Nanobody replacements against a Saccharomycetaceae decarboxylase domain protein

The target was the oxo-4-hydroxy-4-carboxy-5-ureidoimidazoline decarboxylase domain-containing protein from Saccharomycetaceae.

Target sequence: MCLPDYSCFVESDNLTEQTKVIDDLFEPSYSILRFTLRDGMFMQNAKLHAKNYAEFIELIRSRLLNICNNTEQIGPSSRDVDHLADIVGAHPRLGESAKKLSASSKKEQQKLQNNNDPIEIREMIAKLNNAYEKKYPGLRFVVFVNGRSRPQIIRDMQRRIESGNSWFEEARIAINELCDIAQDRVSKGKLQSLKCKY

Starting nanobody, numbered sequentially along the chain: QVQLQESGGGLVQAGGSLRLSCAASGTLLELYAVGWYRQAPGKQREWVAGISTTGNTKYADFVKGRFTISRDNAKNTVFLQMNSLKPEDTAVYYCNRYLYADYRGEGPWGKGTQVTVSS

Backbone model:
């Protein structure tokens, strides 16, 4: 993944190129754009206070967690419940077909895309995804895989489904996992050296 | 808190049948592969049979078609139908959840249910 230099990205007047950066980091979602690129006060704050993508992602983390906390206080009828669900639900299911994955998601799930898995294991992961989504409508099971094995991931899925966590507790976990994934994408990504195209 | 309750054991003559039950609380068995294990006095606990989350079954070689594992997810219960019992089947029987490819069992273990097969 190639990212423009951060100062070029954050100062750009090209919304299409800025959207591509957010899509590369967080998967495409209108709701994440609504809270970030399309929020003038958020972007003004980012220009003043974030020096690089890592700090920019931390501003996004704080904003999404604050929205989640505020939505929990107001109640589940808030439209922001739907927006949070849209942001989390943009992330592909664990074990998703490679044709449906972004380039970054393919690399992140590469160990889980081994076609040598017995059909029984693929069916188990699908059943666990369905169980999670039934318990937490609108959310998806998101985990920063980071080299963990299939047995470890399956055990994590089972624990999360059985946890007794509220929808909002799971949404906060998902937000943190999405942001950790975005940080990893930045650390492994190549920056376009020295040229701003904006 | 996870609790497993085994039942259905007892004294039976060789060639007889028993049906063991494993009821769980504090966990949803449907999310796990579930196995039956047995431990005879002085021996280590050994895996007997397993049933996957999707209903696929596997059996230890010594079963030789005599036992059938099944599950009722609505009741959060797993069963072991044991037919053609032999004196060497005498043991305390336990159920537990396990990960695929690792049949050792996740714990915690229940008290088990005693099966005694007389000659």
């Amino acid at each position: 993944m190639c990212l423009p230099d951060y100062s070029c990205f954050v100062e750009s007047d090209n919304l299409t190129e800025q959207t591509k950066v957010i899509d590369d980091l967080f998967e495409p979602s209108y709701s994440i754009l609504r809270f970030t690129l399309r929020d003038g006060m958020f972007m003004q704050n980012a220009k003043l206070h974030a020096k690089n993508y890592a700090e920019f992602i931390e501003l996004i983390r704080s904003r999404l967690l604050n929205i989640c906390n505020n939505t929990e206080q107001i109640g589940p009828s808030s439209r922001d419940v739907d927006h949070l669900a849209d942001i989390v639900g943009a992330h592909p299911r664990l074990g998703e077909s490679a044709k449906k994955l972004s380039a970054s998601s393919k690399k992140e799930q590469q160990k889980l895309q081994n076609n040598n898995d017995p059909i029984e294991i693929r069916e188990m992961i699908a059943k666990l995804n369905n169980a999670y989504e039934k318990k937490y409508p609108g959310l998806r099971f998101v985990v920063f895989v980071n080299g963990r094995s299939r047995p470890q991931i399956i055990r994590d899925m089972q624990r999360r489904i059985e946890s007794g966590n509220s929808w909002f507790e799971e949404a906060r976990i998902a937000i943190n996992e999405l942001c950790d994934i975005a940080q990893d994408r930045v650390s492994k990504g190549k920056l376009q050296s020295l040229k701003c195209k904006y | 808190q996870v609790q497993l309750q085994e039942s259905g054991g007892g004294l039976v003559q060789a060639g007889g049948s028993l049906r063991l039950s494993c009821a769980a609380s504090g966990t949803l068995l449907e999310l796990y592969a579930v196995g039956w294990y047995r431990q005879a006095p002085g021996k280590q606990r050994e895996w007997v049979a397993g049933i996957s989350t999707t209903g696929n079954t596997k059996y230890a070689d010594f079963v030789k078609g005599r036992f059938t594992i099944s599950r009722d997810n609505a009741k959060n219960t797993v069963f072991l139908q044991m037919n053609s019992l032999k004196p060497e089947d005498t043991a305390v029987y336990y159920c537990n959840r396990y990960l695929y490819a690792d049949y050792r069992g996740e714990g915690p273990w229940g008290k088990g249910t005693q099966v005694t097969v007389s000659s």

Every structure and outcome here came from computational prediction, and none was measured in a lab.

1. Swapped into the starting design, Arg97Ser/Tyr100Asp greatly impaired predicted binding. In the binder's CDR3 loop, Tyr100 had rested against target Ile121, while Arg97 had only grazed target Glu162. The variant could not be placed reliably on the target. Trading an aromatic ring for a charge beside a hydrophobic residue may have hurt, but the two replacements were not separated.

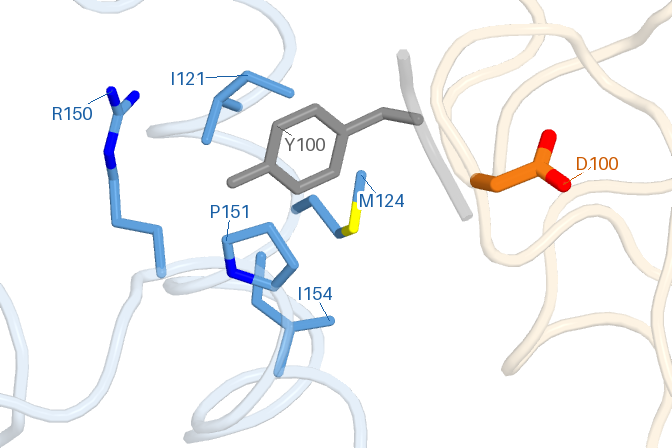
Tyr100Asp overlaid on the earlier pose near target Ile121, Met124 and Pro151, with the old side chain gray, the new one orange and target residues blue. These views use one predicted model apiece and draw its polar contacts as dashes; the discussion ignores those that don't recur across predictions.

2. The predicted effect of Thr53Leu/Asn56Arg was stronger binding, making this the best design so far. In CDR2, Leu53 kept the contact with target Met124 and lay against target Lys127, though a backbone hydrogen bond to that lysine disappeared. Asn56 had hardly reached target Glu120, whereas Arg56 leaned on it and formed a salt bridge with target Glu123. A long, positive side chain probably suited this acidic patch.

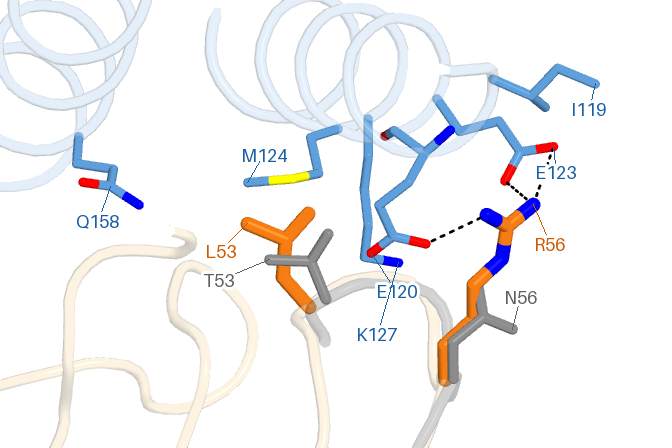
Thr53Leu/Asn56Arg with target Glu120, Glu123, Met124 and Lys127.

3. For Leu28Ile/Ala33Asn, computed affinity rose relative to the best design so far, and both CDR1 replacements were kept. Ile28 preserved the backbone hydrogen bond to target Glu162, and Asn33 brushed target Met124 where alanine had made no lasting contact. Elsewhere, target Lys127 gained a salt bridge with binder Glu30 and a hydrogen bond with the backbone of binder Leu53, so the benefit may have come indirectly, through loop positioning.

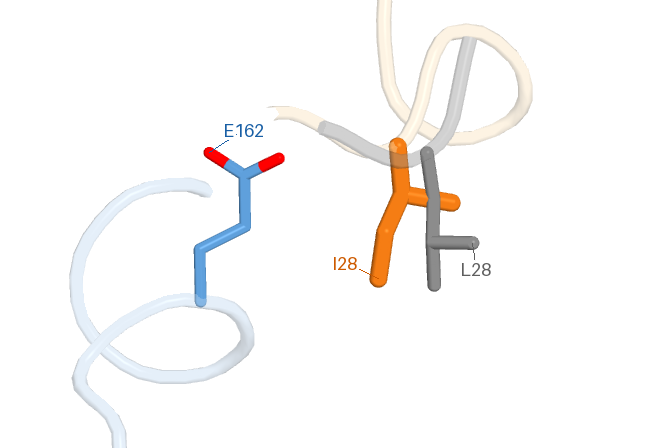
Leu28Ile beside target Glu162.

4. With Ser52Asp/Leu53Phe in place, the nanobody was predicted to bind far worse, and the pair was dropped. Ser52 had skimmed target Glu120, but Asp52 found no steady partner, perhaps because like charges repel. Phe53 retained target Met124 and Lys127 while exchanging Leu128 for Glu123. Despite added contacts in the other loops, binder Thr54 and Arg56 lost packing, suggesting that CDR2 sat less snugly.

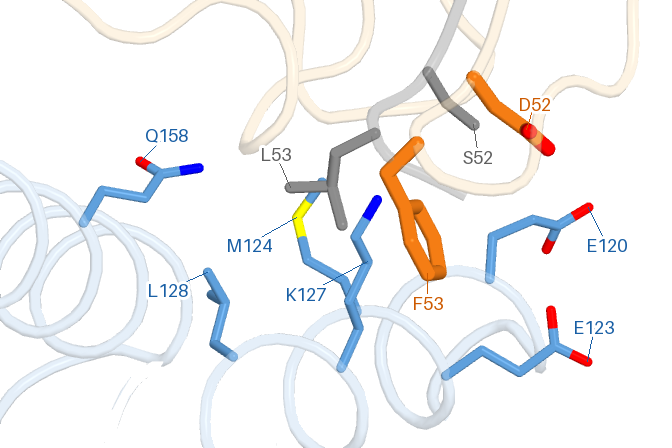
Ser52Asp/Leu53Phe with target Glu120, Glu123, Met124, Lys127 and Leu128.

5. Introduced into the best design so far, Tyr32Gln/Thr54Tyr severely weakened modelled binding and was discarded. Tyr32 in CDR1 had lain against target Gln158 and Glu162, hydrogen bonding to the latter, and Thr54 in CDR2 had touched target Glu123 and Met124. No dependable pose emerged, so losing one ring and crowding in another were both only possible explanations.

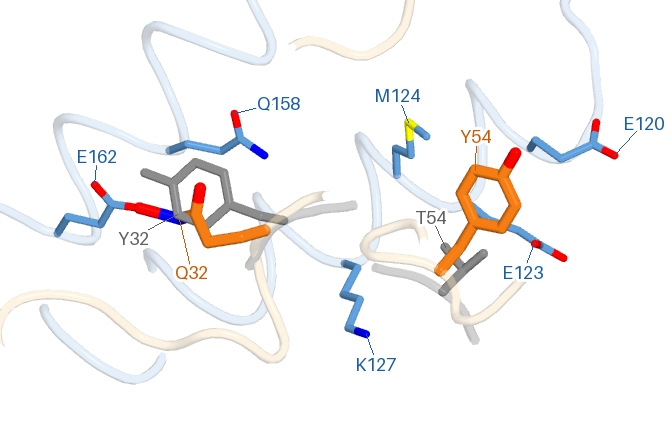
Tyr32Gln/Thr54Tyr with target Glu123, Met124, Gln158 and Glu162.

6. The expected effect of Tyr32Pro/Tyr100Phe was much weaker binding, so neither replacement stayed. Binder Tyr100 had by now been contacting target Glu120, Ile121 and Met124, but the variant's placement was too uncertain to compare. Phenylalanine removed only a hydroxyl, whereas proline removed the ring facing target Gln158 and Glu162 and constrained the backbone, making it the likelier cause on chemical grounds.

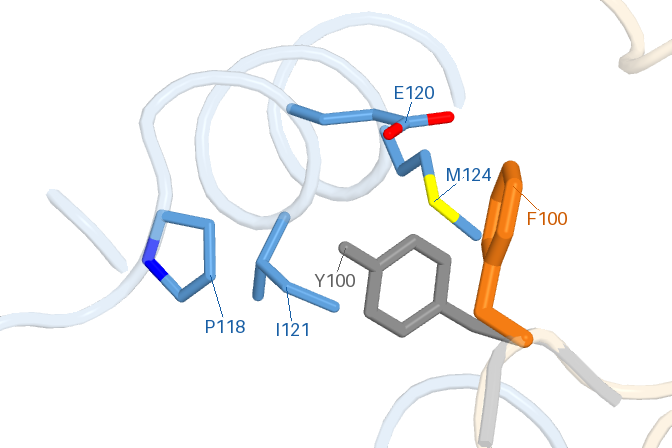
Tyr100Phe overlaid on the earlier pose near target Pro118, Glu120, Ile121 and Met124.

7. The Leu53Thr/Thr54Ser variant showed increased predicted affinity and became the best design so far. Restoring Thr53 kept the contact with target Met124 but gave up Lys127 and Leu128. Ser54 left target Met124 and added a hydrogen bond to Glu123. Binder Ile28, Ser52 and Arg56 also gained packing against target Glu162, Glu120 and Ile119, respectively. Smaller polar side chains may have let CDR2 settle more closely against the helix.

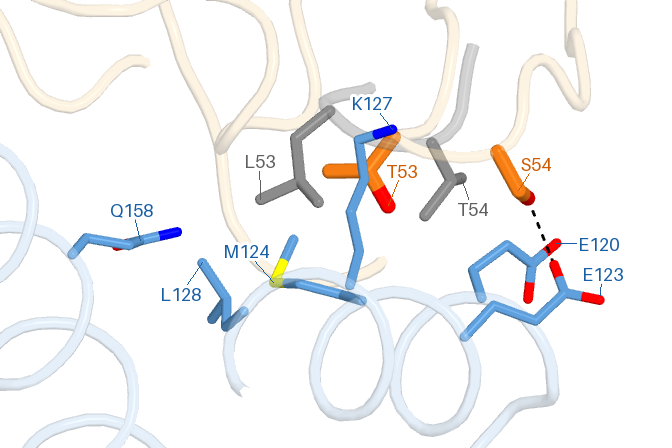
Leu53Thr/Thr54Ser with target Glu123, Met124, Lys127 and Leu128.

8. Carrying Leu99Pro/Tyr100Leu, the nanobody was expected to bind worse, and the pair was set aside. Leu99 had sat against target Met124 and Pro151, whereas Pro99 made no stable contact. Leu100 still reached target Ile121 but touched Met124 in place of Pro151. CDR3 probably covered this hydrophobic surface less fully, and proline may also have reshaped the loop.

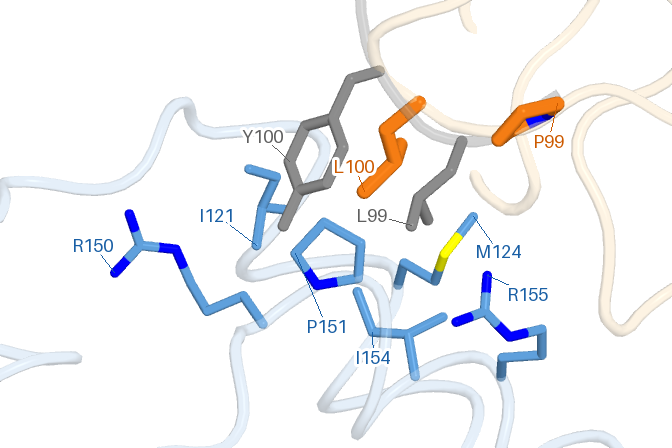
Leu99Pro/Tyr100Leu with target Ile121, Met124 and Pro151.

9. Swapping Ser54Tyr/Lys58Ala into the best design so far sharply reduced predicted binding, and neither was retained. Tyr54 still touched target Glu123 but lacked serine's hydrogen bond, and Ala58 lost lysine's salt bridge to target Glu120. Binder Ser52 and Arg56 lost packing too. Together, the replacements appeared to loosen CDR2's hold on the acidic patch.

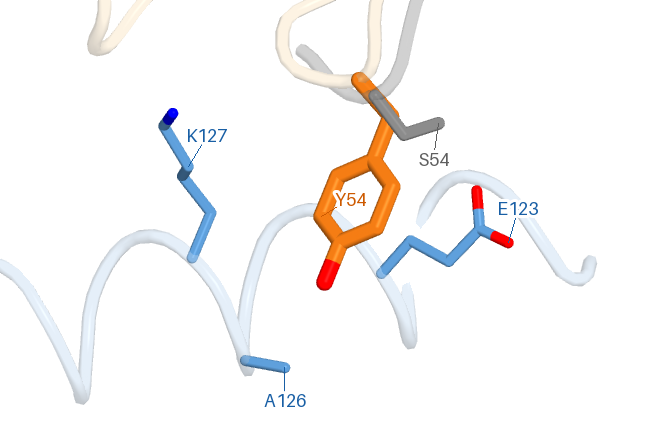
Ser54Tyr with target Glu123, Ala126 and Lys127.

10. The computed effect of Ile28Val/Tyr32Gln was far weaker binding, and the variant was rejected. Both original residues had packed against and hydrogen bonded to target Glu162, and no trustworthy pose was found without them. Every variant lacking an aromatic ring at binder position 32 had now behaved this way, which pointed to that ring, although each carried a second replacement.

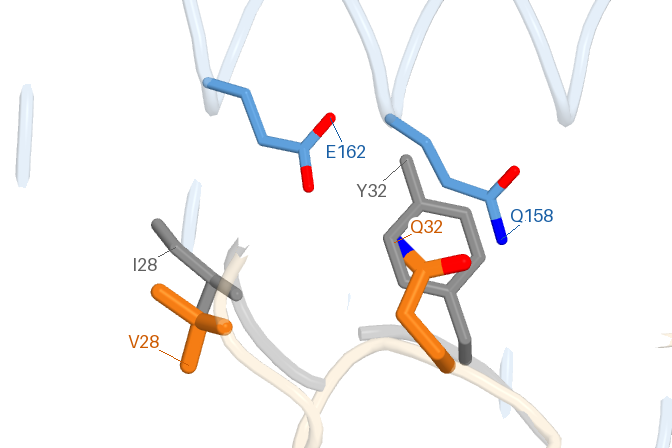
Ile28Val/Tyr32Gln overlaid on the earlier pose near target Gln158 and Glu162.

11. For Asn33Tyr/Thr53Pro, modelled affinity fell below that of the best design so far, which stayed unchanged. Tyr33 lay against target Glu120 and Met124 and hydrogen bonded to the glutamate, while Pro53 kept threonine's Met124 contact. CDR3 gained contacts, although binder Leu99 lost target Met124 and binder Arg56 lost target Ile119. These mixed changes did not clearly explain the decline.

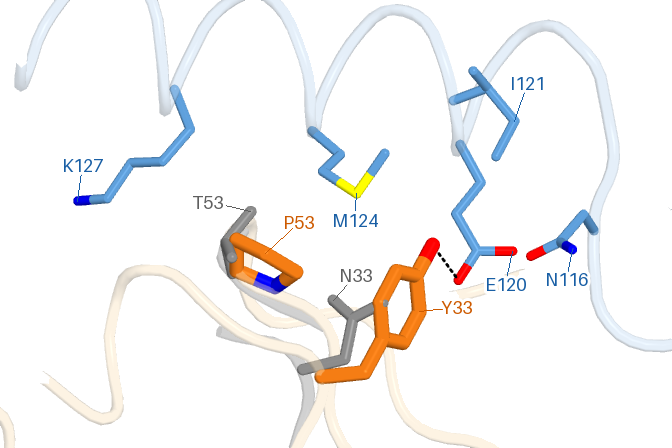
Asn33Tyr/Thr53Pro near target Glu120, Ile121 and Met124, with the earlier binder overlaid on the new pose.

12. With Asn33Phe/Thr53Tyr in place, predicted binding was much worse, and the pair was not kept. Both rings met target Met124, with Phe33 also reaching target Glu120. Tyr53 added target Glu123 and Lys127, plus a hydrogen bond to the Met124 backbone. However, binder Ser54 lost its hold on target Glu123, and binder Arg56 left target Ile119. The bulky rings may have made their contacts at their neighbours' expense.

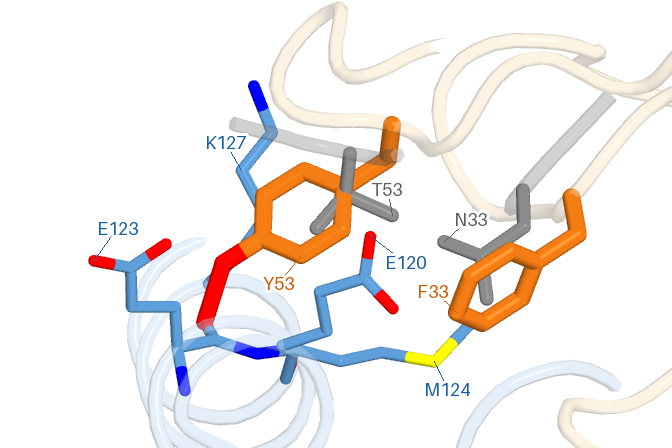
Asn33Phe/Thr53Tyr with target Glu120, Glu123, Met124 and Lys127.

13. Placed in the best design so far, Arg56Ser/Tyr100His impaired computed binding and was dropped. Ser56 preserved neither arginine's packing against target Ile119 and Glu120 nor its salt bridge to Glu123. His100 kept target Pro151 but lost Ile121. Either the missing charge in CDR2 or the smaller, more polar ring in CDR3 could have contributed.

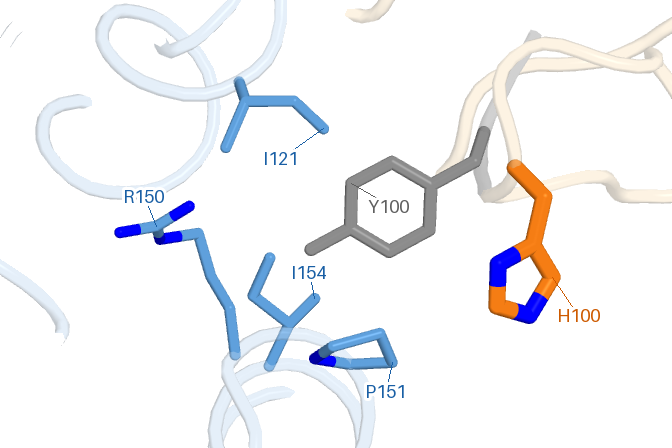
Tyr100His with target Ile121, Arg150, Pro151 and Ile154.

14. The predicted result of Ile28Leu/Thr53Ile was weaker binding, so neither was carried forward. Leu28 kept the backbone hydrogen bond to target Glu162 but no longer packed against it. Ile53 reached beyond target Met124 to Lys127 and Leu128, while binder Glu30 lost its salt bridge to that lysine and binder Ser52 lost its packing against target Glu120. The added hydrophobic contact apparently did not repay those losses.

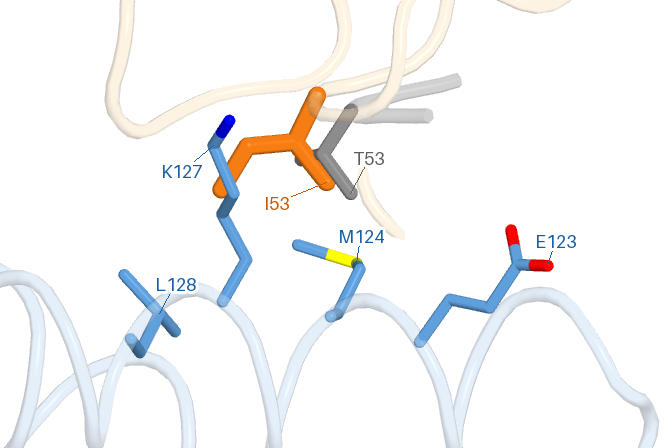
Thr53Ile with target Glu123, Met124, Lys127 and Leu128.

15. The Leu31Tyr/Tyr32Phe variant had lower predicted affinity than the best design so far and was set aside. Tyr31 retained leucine's contacts with target Leu128, Gln158 and Ile161, adding Lys127 and Ala131 but losing Glu162. Phe32 packed as tyrosine had, yet lacked the hydroxyl to hydrogen bond with target Glu162. A poorer grip on that glutamate was a plausible cause.

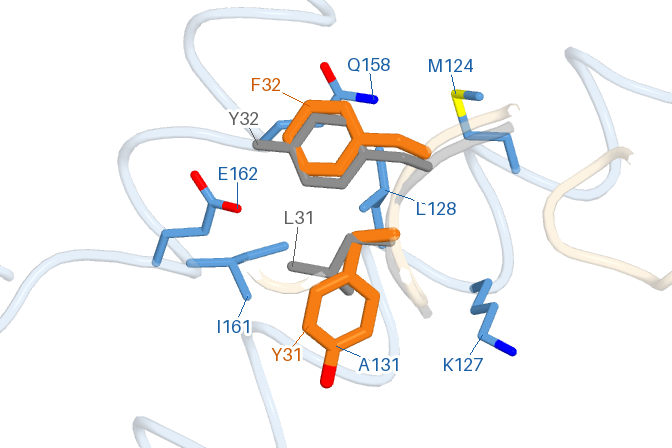
Leu31Tyr/Tyr32Phe with target Lys127, Leu128, Ala131, Gln158, Ile161 and Glu162.

The best design overall came from step 7 and carried Leu28Ile/Ala33Asn/Thr54Ser/Asn56Arg, with position 53 back at threonine. It was predicted to bind far better than the starting nanobody, through a confidently modelled interface.

Final sequence: QVQLQESGGGLVQAGGSLRLSCAASGTILELYNVGWYRQAPGKQREWVAGISTSGRTKYADFVKGRFTISRDNAKNTVFLQMNSLKPEDTAVYYCNRYLYADYRGEGPWGKGTQVTVSS

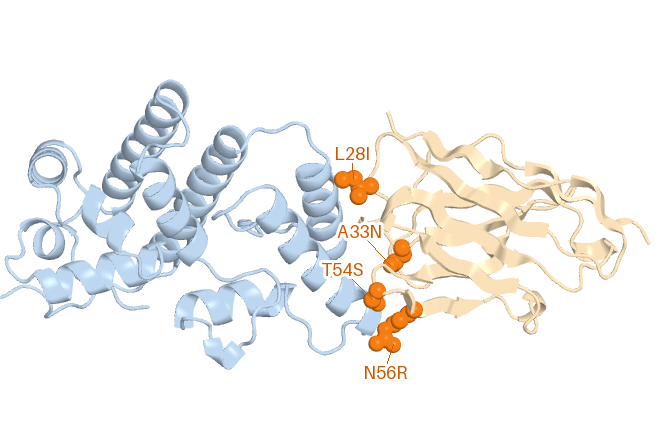
The final complex, with the target pale blue, the binder pale orange and side chains that differ from the start as orange spheres.

Because replacements came in pairs, the preferences at single positions remained inferences. In CDR1, the predictions favored surrounding target Glu162 with hydrogen bonds from binder Thr27, Tyr32 and the Ile28 backbone. Alongside these, the binder's aliphatic Leu31 covered target Leu128 and Ile161, and its acidic Glu30 paired with target Lys127.

In CDR2, they favored small hydroxyl-bearing side chains at Ser52, Thr53 and Ser54, with positive Arg56 and Lys58 meeting target Glu123 and Glu120. In CDR3, they favored hydrophobic Leu99 and aromatic Tyr100 over target Ile121, Met124 and Pro151, while binder Glu106, never varied, paired with target Arg155.

The predictions argued against removing the binder's tyrosine at 32 or 100, stripping the positive charges from CDR2, placing an acid at 52, or putting aromatic rings at 33, 53 or 54. Larger side chains often touched more of the target, but the predictions favored a compact CDR2 that kept its hydrogen bond and salt bridges to the acidic patch.